# Reshaping a minibinder against COQ7

A single cysteine, the only one in the target sequence, sits on a helix between two methionines, one adjacent and one a turn away. It marks the binding site on COQ7, a ubiquinone biosynthesis protein, and the starting design is a 70-residue minibinder with two helices.

Target sequence: MEKNQRHSKHNYNITIIRPQIVKEDIKLRGEGFDEWKLVTIKKGLRTLHTLELMAQTIYKFQITKESGERNSRLITAMCNEMTHYQDFQIKLYEYGFRPSVLRWAYWIVGFVIGFVSRLLGPKAILKVGIWVETKAVHHYEKLLDTIEWDQDTRKIIEKDQADEFGHIDRWQELLESYSK

Starting binder: MLSREELLEEQLEKLQEDVLSHNQKANRRIAAILALGEKIKNGENVKLYISRVENLFDEYVVEVVFSEPR

The two are predicted to dock like this:
């Protein structure tokens, strides 16, 4: 069975712009689930939703006015995390849940991490990106392993996790170029 | 008096309308931000404005406005 290192070796591609959601894909979910299962799903979705808000906020405050590859990739990554945020917001609403009000505290954490790393320079920006996405992958894996997701929701979580592996690869590549 | 099934149908239709509207708005904003990223990638001089809280409760949205460099 493959470990986390083996998962990063798969051909994962970042998807930035999503197809338009069709009406038939949107469903009411959670009917017939016991209360414990619903609470567990709610906490999991809120965790992922909140972490995506933090991630996009980190990238937002790392962007500088300079033209170049780093800022282009930061904008692309920020947009990708915005699509992940929307994915989990949709799933929260399909289950009848509301987003966590604590997500705004994580926005502040994201602002601090993003702004401080920007002040520390380009290598710090990239190292923070690798660190954040590595943590995100671990959270995704834990939630996939510990929560019994419906099939559609599980597919979305797995797809969004694959994007995070892609981000790690892109940041590592760019960091190596600065070391040359 | 609405049956249980009819109430669920109304709830589903409202959910579908809300989600589609939010998704279309989000996609337009993302497309605009990506277009700015392409200009930066191609070496164009642009000033990047990253500001806006769309609303307090549902999303914290980055809205990017193109401006001409001075």
């Amino acid at each position: 069975m493959e470990k986390n290192q083996r998962h990063s070796k798969h051909n994962y591609n970042i998807t930035i712009i999503r197809p338009q959601i069709v009406k038939e894909d949107i469903k009411l979910r959670g009917e017939g689930f016991d209360e414990w299962k619903l609470v567990t799903i709610k906490k999991g979705l809120r965790t992922l939703h909140t972490l995506e808000l933090m991630a996009q906020t980190i990238y937002k405050f790392q962007i500088t006015k300079e033209s170049g590859e780093r800022n282009s990739r930061l904008i692309t990554a920020m947009c990708n995390e915005m699509t992940h945020y929307q994915d989990f917001q949709i799933k929260l609403y399909e289950y009848g849940f509301r987003p966590s009000v604590l997500r705004w505290a994580y926005w502040i954490v994201g602002f601090v991490i993003g702004f401080v790393s920007r002040l520390l320079g380009p290598k710090a920006i990239l190292k923070v990106g690798i660190w954040v996405e590595t943590k995100a992958v671990h959270h995704y894996e834990k939630l996939l392993d510990t929560i019994e997701w419906d099939q559609d929701t599980r597919k979305i979580i797995e797809k969004d996790q694959a994007d995070e592996f892609g981000h790690i690869d892109r940041w590592q590549e760019l960091l190596e170029s600065y070391s040359k | 008096m609405l049956s249980r099934e009819e109430l669920l149908e109304e709830q589903l239709e409202k959910l579908q309308e809300d989600v589609l509207s939010h998704n279309q708005k989000a996609n337009r904003r993302i497309a605009a931000i990506l277009a700015l990223g392409e200009k930066i990638k191609n070496g164009e001089n642009v000033k990047l404005y990253i500001s806006r809280v769309e609303n307090l409760f549902d999303e914290y949205v980055v809205e990017v406005v193109f401006s001409e460099p001075r």

All structures and outcomes here are computed, and none has been checked by experiment.

Binder helix 1 initially runs from target Ile26 and Leu28, past Ile90, to Cys79 and Met82. Each trial makes replacements in the best binder so far, called the template, and is compared with it.

## Trial 1: His22Ser, Asn23Trp, Ala26Tyr

In helix 1, His22 grazes target Gln86 and Gln89, Asn23 rests on target Ile21, and Ala26 just reaches Gln86. With all three replaced, the design is far less likely to bind, by the model. No reliable pose emerges. The new aromatic rings may crowd the interface, but the three effects cannot be separated.

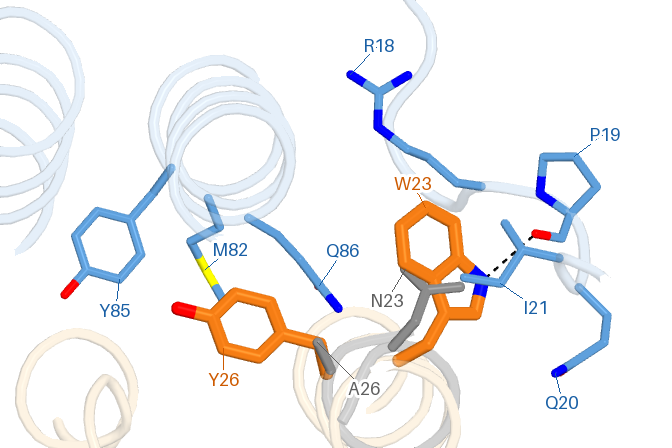
Asn23Trp and Ala26Tyr near target Ile21, Met82 and Gln86, with old side chains in gray, new ones in orange and target residues in blue. Dashes in these pictures mark polar contacts in a single prediction; the text goes by what most predictions agree on, which may be fewer bonds.

## Trial 2: Ile30Phe

Ile30, further along helix 1, lies against target Cys79, Met82 and Thr83. Predicted affinity decreases sharply, and the model cannot place the binder with confidence. Since both side chains are hydrophobic, shape is the likely problem: a rigid ring seems to fit less well than a compact branch.

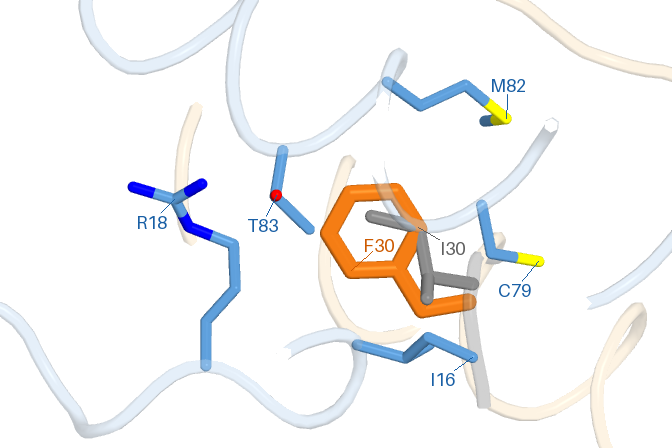
Ile30Phe beside target Cys79, Met82 and Thr83.

## Trial 3: His22Ile

His22 makes only glancing contact with target Gln86 and Gln89. This replacement is predicted to be beneficial, and it enters the template.

Ile22 packs against target Tyr93, and the pose shifts. Binder Asp18 also reaches Tyr93 and Leu15 picks up target Leu28, although Gln16 loses its hydrogen bond to the target's Ile26 backbone. An aliphatic side chain plausibly suits the tyrosine ring and helps reseat the helix.

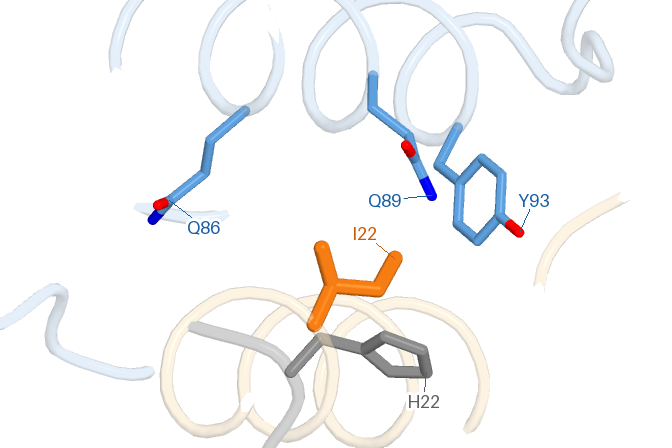
His22Ile with target Gln86, Gln89 and Tyr93.

## Trial 4: Ile30Phe, Ile33Val, Tyr60Trp

Ile30 and Ile33 both cover target Cys79 and Met82, while Tyr60 in helix 2 brushes target Trp104. The variant is expected to be a weaker binder.

Phe30 leaves Cys79 and touches target Arg18, Met82 and Thr83. Val33 adds target Met78, and Trp60 finds no lasting partner. Given trial 2, phenylalanine is the leading suspect, though the other replacements may contribute.

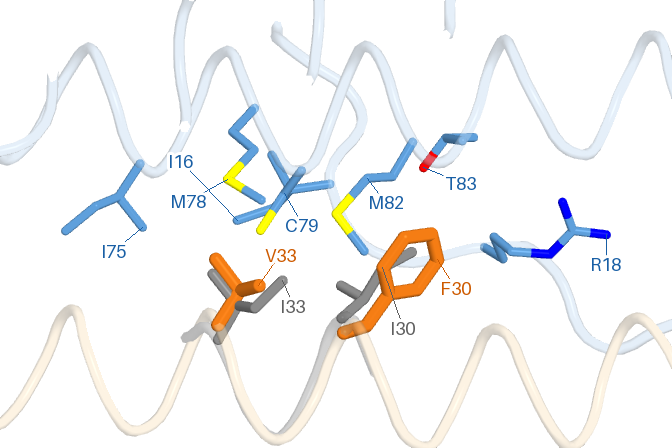
Ile30Phe and Ile33Val around target Met78, Cys79 and Met82.

## Trial 5: Gln16Glu, Val65Ala

Gln16 in helix 1 lies against target Lys23 and Ile26 and hydrogen-bonds to the Lys23 backbone. Val65 in helix 2 has no consistent contact. Predicted affinity increases, so both replacements carry forward.

Glu16 keeps the packing but loses the hydrogen bond, Ala65 remains out of contact, and binder Ile22 gains target Ile90. A negative charge near Lys23 could help, but no salt bridge appears, and the contacts do not clearly explain the gain.

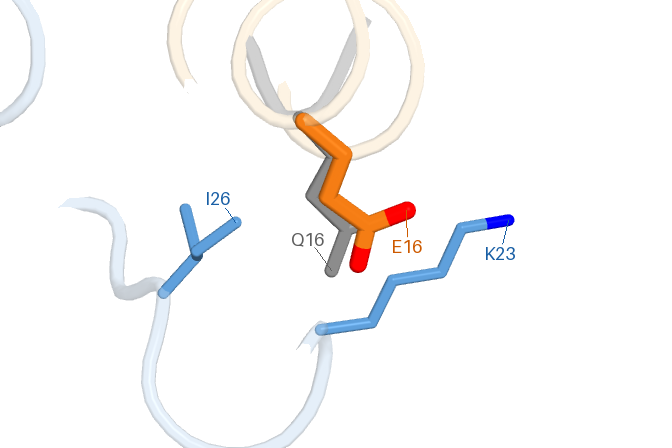
Gln16Glu next to target Lys23 and Ile26.

## Trial 6: Tyr60Trp, Glu68Gly

Tyr60 has no stable partner in this template, and Glu68, in the binder's tail, leans on target Lys65. The pair is predicted to be neutral, and the template stays.

Trp60 reaches target Trp104 and Trp107, while Gly68 gives up the lysine. The changes may offset each other, or neither contact may matter much.

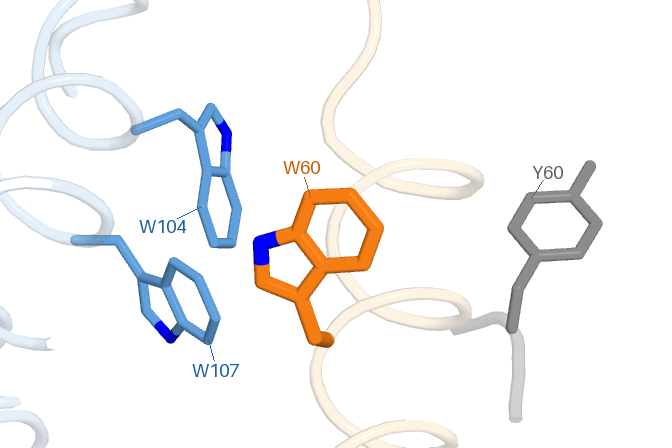
Tyr60Trp near target Trp104 and Trp107, with the old binder overlaid on the new pose.

## Trial 7: Leu56Tyr

Leu56 in helix 2 touches target Val101. By the model, the variant is about as likely to bind as the template, and it is not kept.

Tyr56 makes no persistent contact. Elsewhere, binder Tyr60 gains target Trp104, and binder Arg4 loses a salt bridge to target Glu31. The Val101 contact appears dispensable.

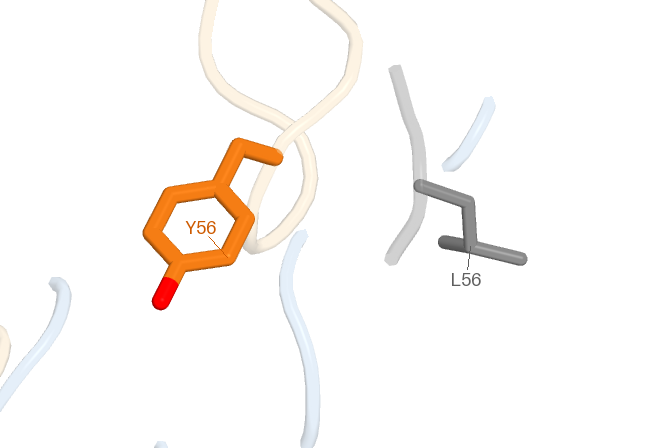
Leu56Tyr, with the old binder overlaid on the new pose and no target residue close enough to draw.

## Trial 8: Leu8Ile

Leu8, early in helix 1, only skims target Leu28. Predicted affinity is essentially unchanged, leaving the template as it is. Ile8 skims the same residue, so moving the branch point probably offers the target nothing new.

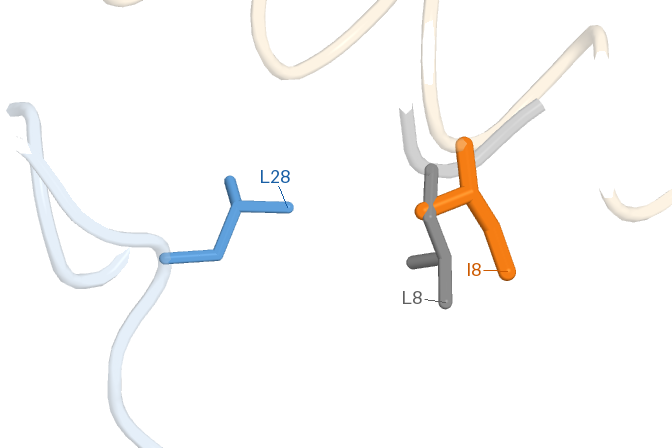
Leu8Ile beside target Leu28.

## Trial 9: Glu16Gln, Ala26Thr

Glu16 rests on target Lys23 and Ile26, and Ala26 on target Gln86. The design is expected to be neither a stronger nor a weaker binder, and it is set aside.

Gln16 restores the hydrogen bond to the Lys23 backbone, and Thr26 forms one with Gln86. However, binder Asn23 loses its bond to the target's Ile21 backbone, and binder Ile22 leaves target Ile90. Gains and losses may cancel. The result also cautions against crediting Glu16 alone for trial 5.

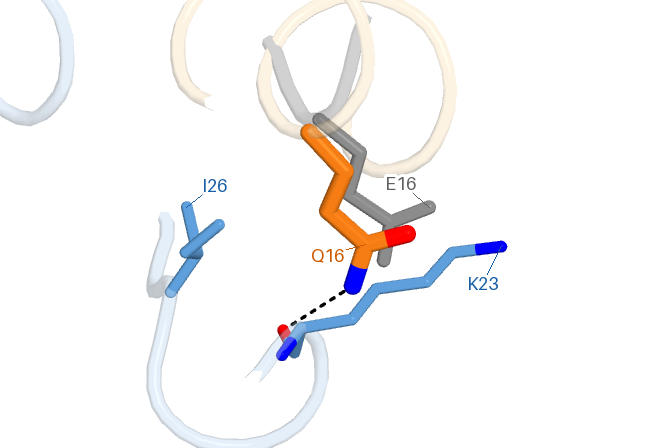
Glu16Gln with target Lys23 and Ile26.

## Trial 10: Leu8Arg, Phe57Tyr, Glu68Gly

Leu8 barely reaches target Leu28, Phe57 in helix 2 has no regular partner, and Glu68 touches target Lys65. This combination is more likely to bind, by the model, and becomes the template.

The pose shifts. Arg8 lies along Leu28 and forms a salt bridge with target Glu31, while binder Arg4 loses its own. Tyr57 hydrogen-bonds to target Gln56 and Thr57 and packs against Gln56, Lys60 and Met78. Gly68 grazes target Tyr93.

Arginine and tyrosine both pair a nonpolar stretch with a polar tip, which plausibly suits these mixed surfaces. None of the replacements is tested alone, so the credit is shared.

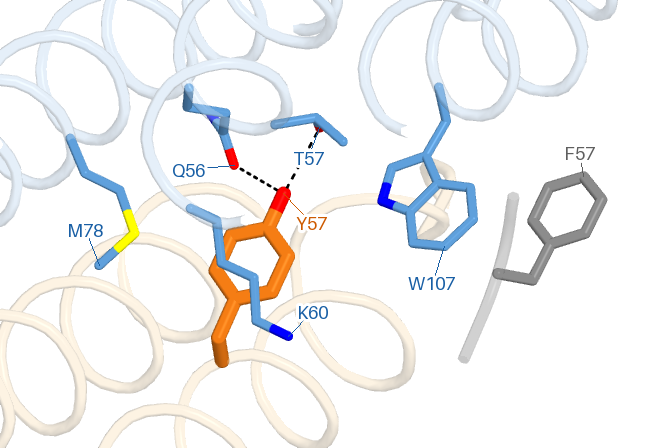
Phe57Tyr among target Gln56, Thr57, Lys60 and Met78, with the old binder overlaid on the new pose.

## Trial 11: Asn23Phe, Gln24Asn, Asn27Met

In mid-helix 1, Asn23 touches target Ile21, Gln24 brushes target Gln20, and Asn27 hydrogen-bonds to Gln20. The set is predicted to be strongly deleterious.

Phe23 spreads over target Arg18, Gln20, Ile21 and Gln86. Asn24 still brushes Gln20, while Met27 trades the hydrogen bond for packing on Arg18. The pose moves, taking binder Val19 off target Tyr93 and Ile30 off target Thr83. Hydrophobic bulk beside this largely polar loop may dislodge the helix.

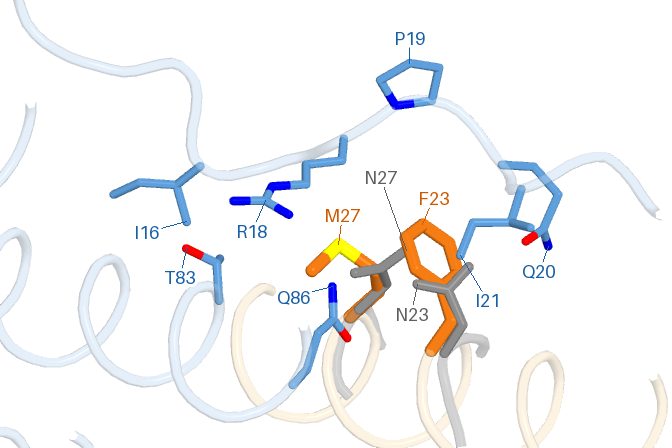
Asn23Phe and Asn27Met near target Arg18, Gln20, Ile21 and Gln86.

## Trial 12: Val61Phe, Val64Ile, Phe66Trp

Late in helix 2, Val61 grazes target Trp107, and the Val64 backbone hydrogen-bonds to target Gln89. Phe66 sits against target Leu53, Arg103, Trp104 and Trp107. Predicted affinity holds about level, and the template is retained.

Phe61 now covers Leu53 and Trp107, Ile64 keeps the backbone bond, and Trp66 loses Trp107. Binder Tyr57 also loses its bond to target Thr57. The larger side chains seem mostly to redistribute the packing.

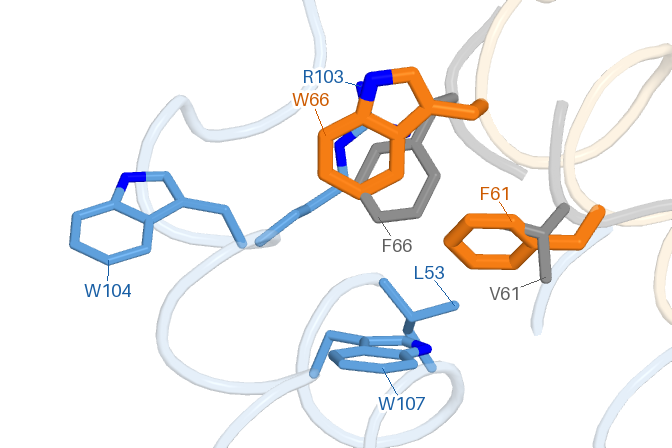
Val61Phe and Phe66Trp with target Leu53, Arg103, Trp104 and Trp107.

## Trial 13: Asn23Gln, Phe66Leu

Asn23 contacts target Ile21, and Phe66 occupies the patch around target Trp104 and Trp107. A weaker binder is expected from this pair.

Gln23 gains hydrogen bonds to the backbone of target Pro19 and Ile21, but Leu66 loses steady contact altogether. Losing the aromatic ring is a plausible cause. So is the longer residue 23, since binder Val19 leaves target Tyr93, as it does in trial 11.

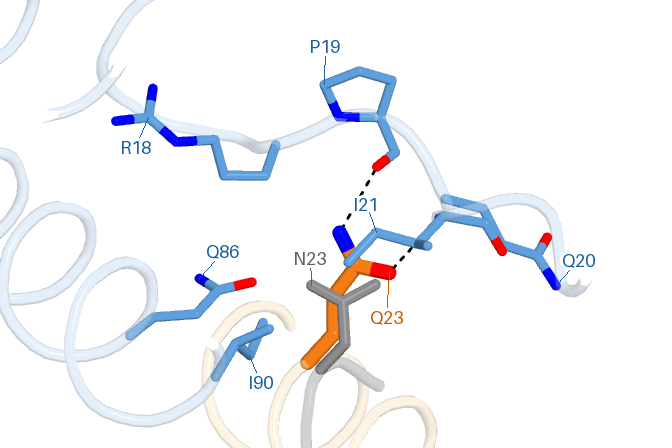
Asn23Gln beside target Pro19, Gln20, Ile21 and Gln86.

## Trial 14: Leu15Trp, Gly43Tyr

Leu15 in helix 1 nestles among target Ile26, Leu28, Tyr93 and Glu94. Gly43, in the loop between the helices, just meets target Ser67. Predicted affinity decreases steeply.

The model finds no dependable pose. Tryptophan may overfill the leucine's niche, or losing glycine may strain the turn.

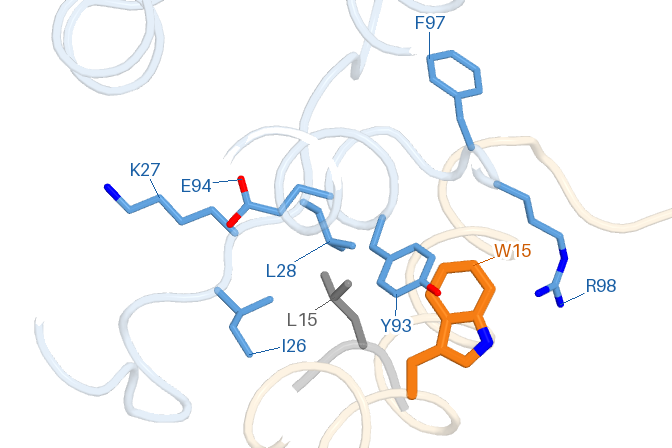
Leu15Trp among target Ile26, Leu28, Tyr93 and Glu94.

## Trial 15: Phe66Trp

Phe66 packs against target Leu53, Arg103, Trp104 and Trp107. On its own, this replacement is predicted to be neutral, and it is not adopted.

Trp66 stays on both tryptophans and makes a backbone hydrogen bond to Arg103, but leaves Leu53. Binder Asp58 gains a salt bridge to target Lys60. The patch apparently accepts either aromatic residue.

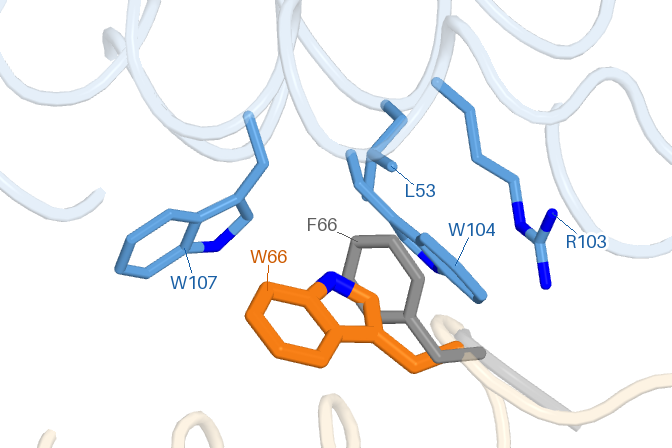
Phe66Trp with target Leu53, Arg103, Trp104 and Trp107.

## The final design

The best design comes from trial 10 and carries Leu8Arg, Gln16Glu, His22Ile, Phe57Tyr, Val65Ala and Glu68Gly. It is expected to be a much stronger binder than the start, and its interface is predicted with confidence.

Final binder: MLSREELREEQLEKLEEDVLSINQKANRRIAAILALGEKIKNGENVKLYISRVENLYDEYVVEVAFSGPR

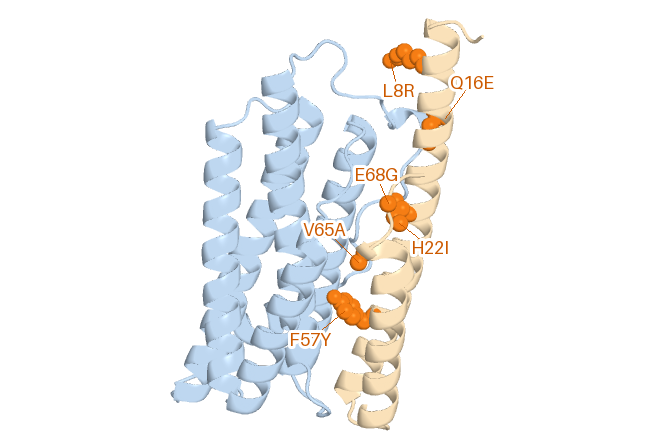
The final complex, with the target in pale blue, the binder in pale orange and side chains that differ from the start as orange spheres.

## What COQ7 wants from a binder

Along binder helix 1, the predictions favor compact aliphatic side chains: Leu15 and Val19 against target Ile26 and Tyr93, and Ile30 and Ile33 over target Cys79 and Met82. Isoleucine is preferred to histidine at binder position 22, although it is not among the main contacts in the final pose. Beside target Gln20 and Ile21, the models favor keeping the small, polar Asn23 and Asn27.

In helix 2, they favor an aromatic residue 66 against target Trp104 and Trp107. Tyr57, bonding to target Gln56 and Thr57, and Arg8 in helix 1, pairing with target Glu31, are supported as part of a combination.

The clearest thing to avoid is a large ring on the contact face of helix 1. That evidence is direct for binder position 30 and comes from combined replacements at 15, 23 and 26. Extra hydrogen bonds or aromatic contacts do not reliably raise predicted affinity, so judge each by whether the existing packing survives.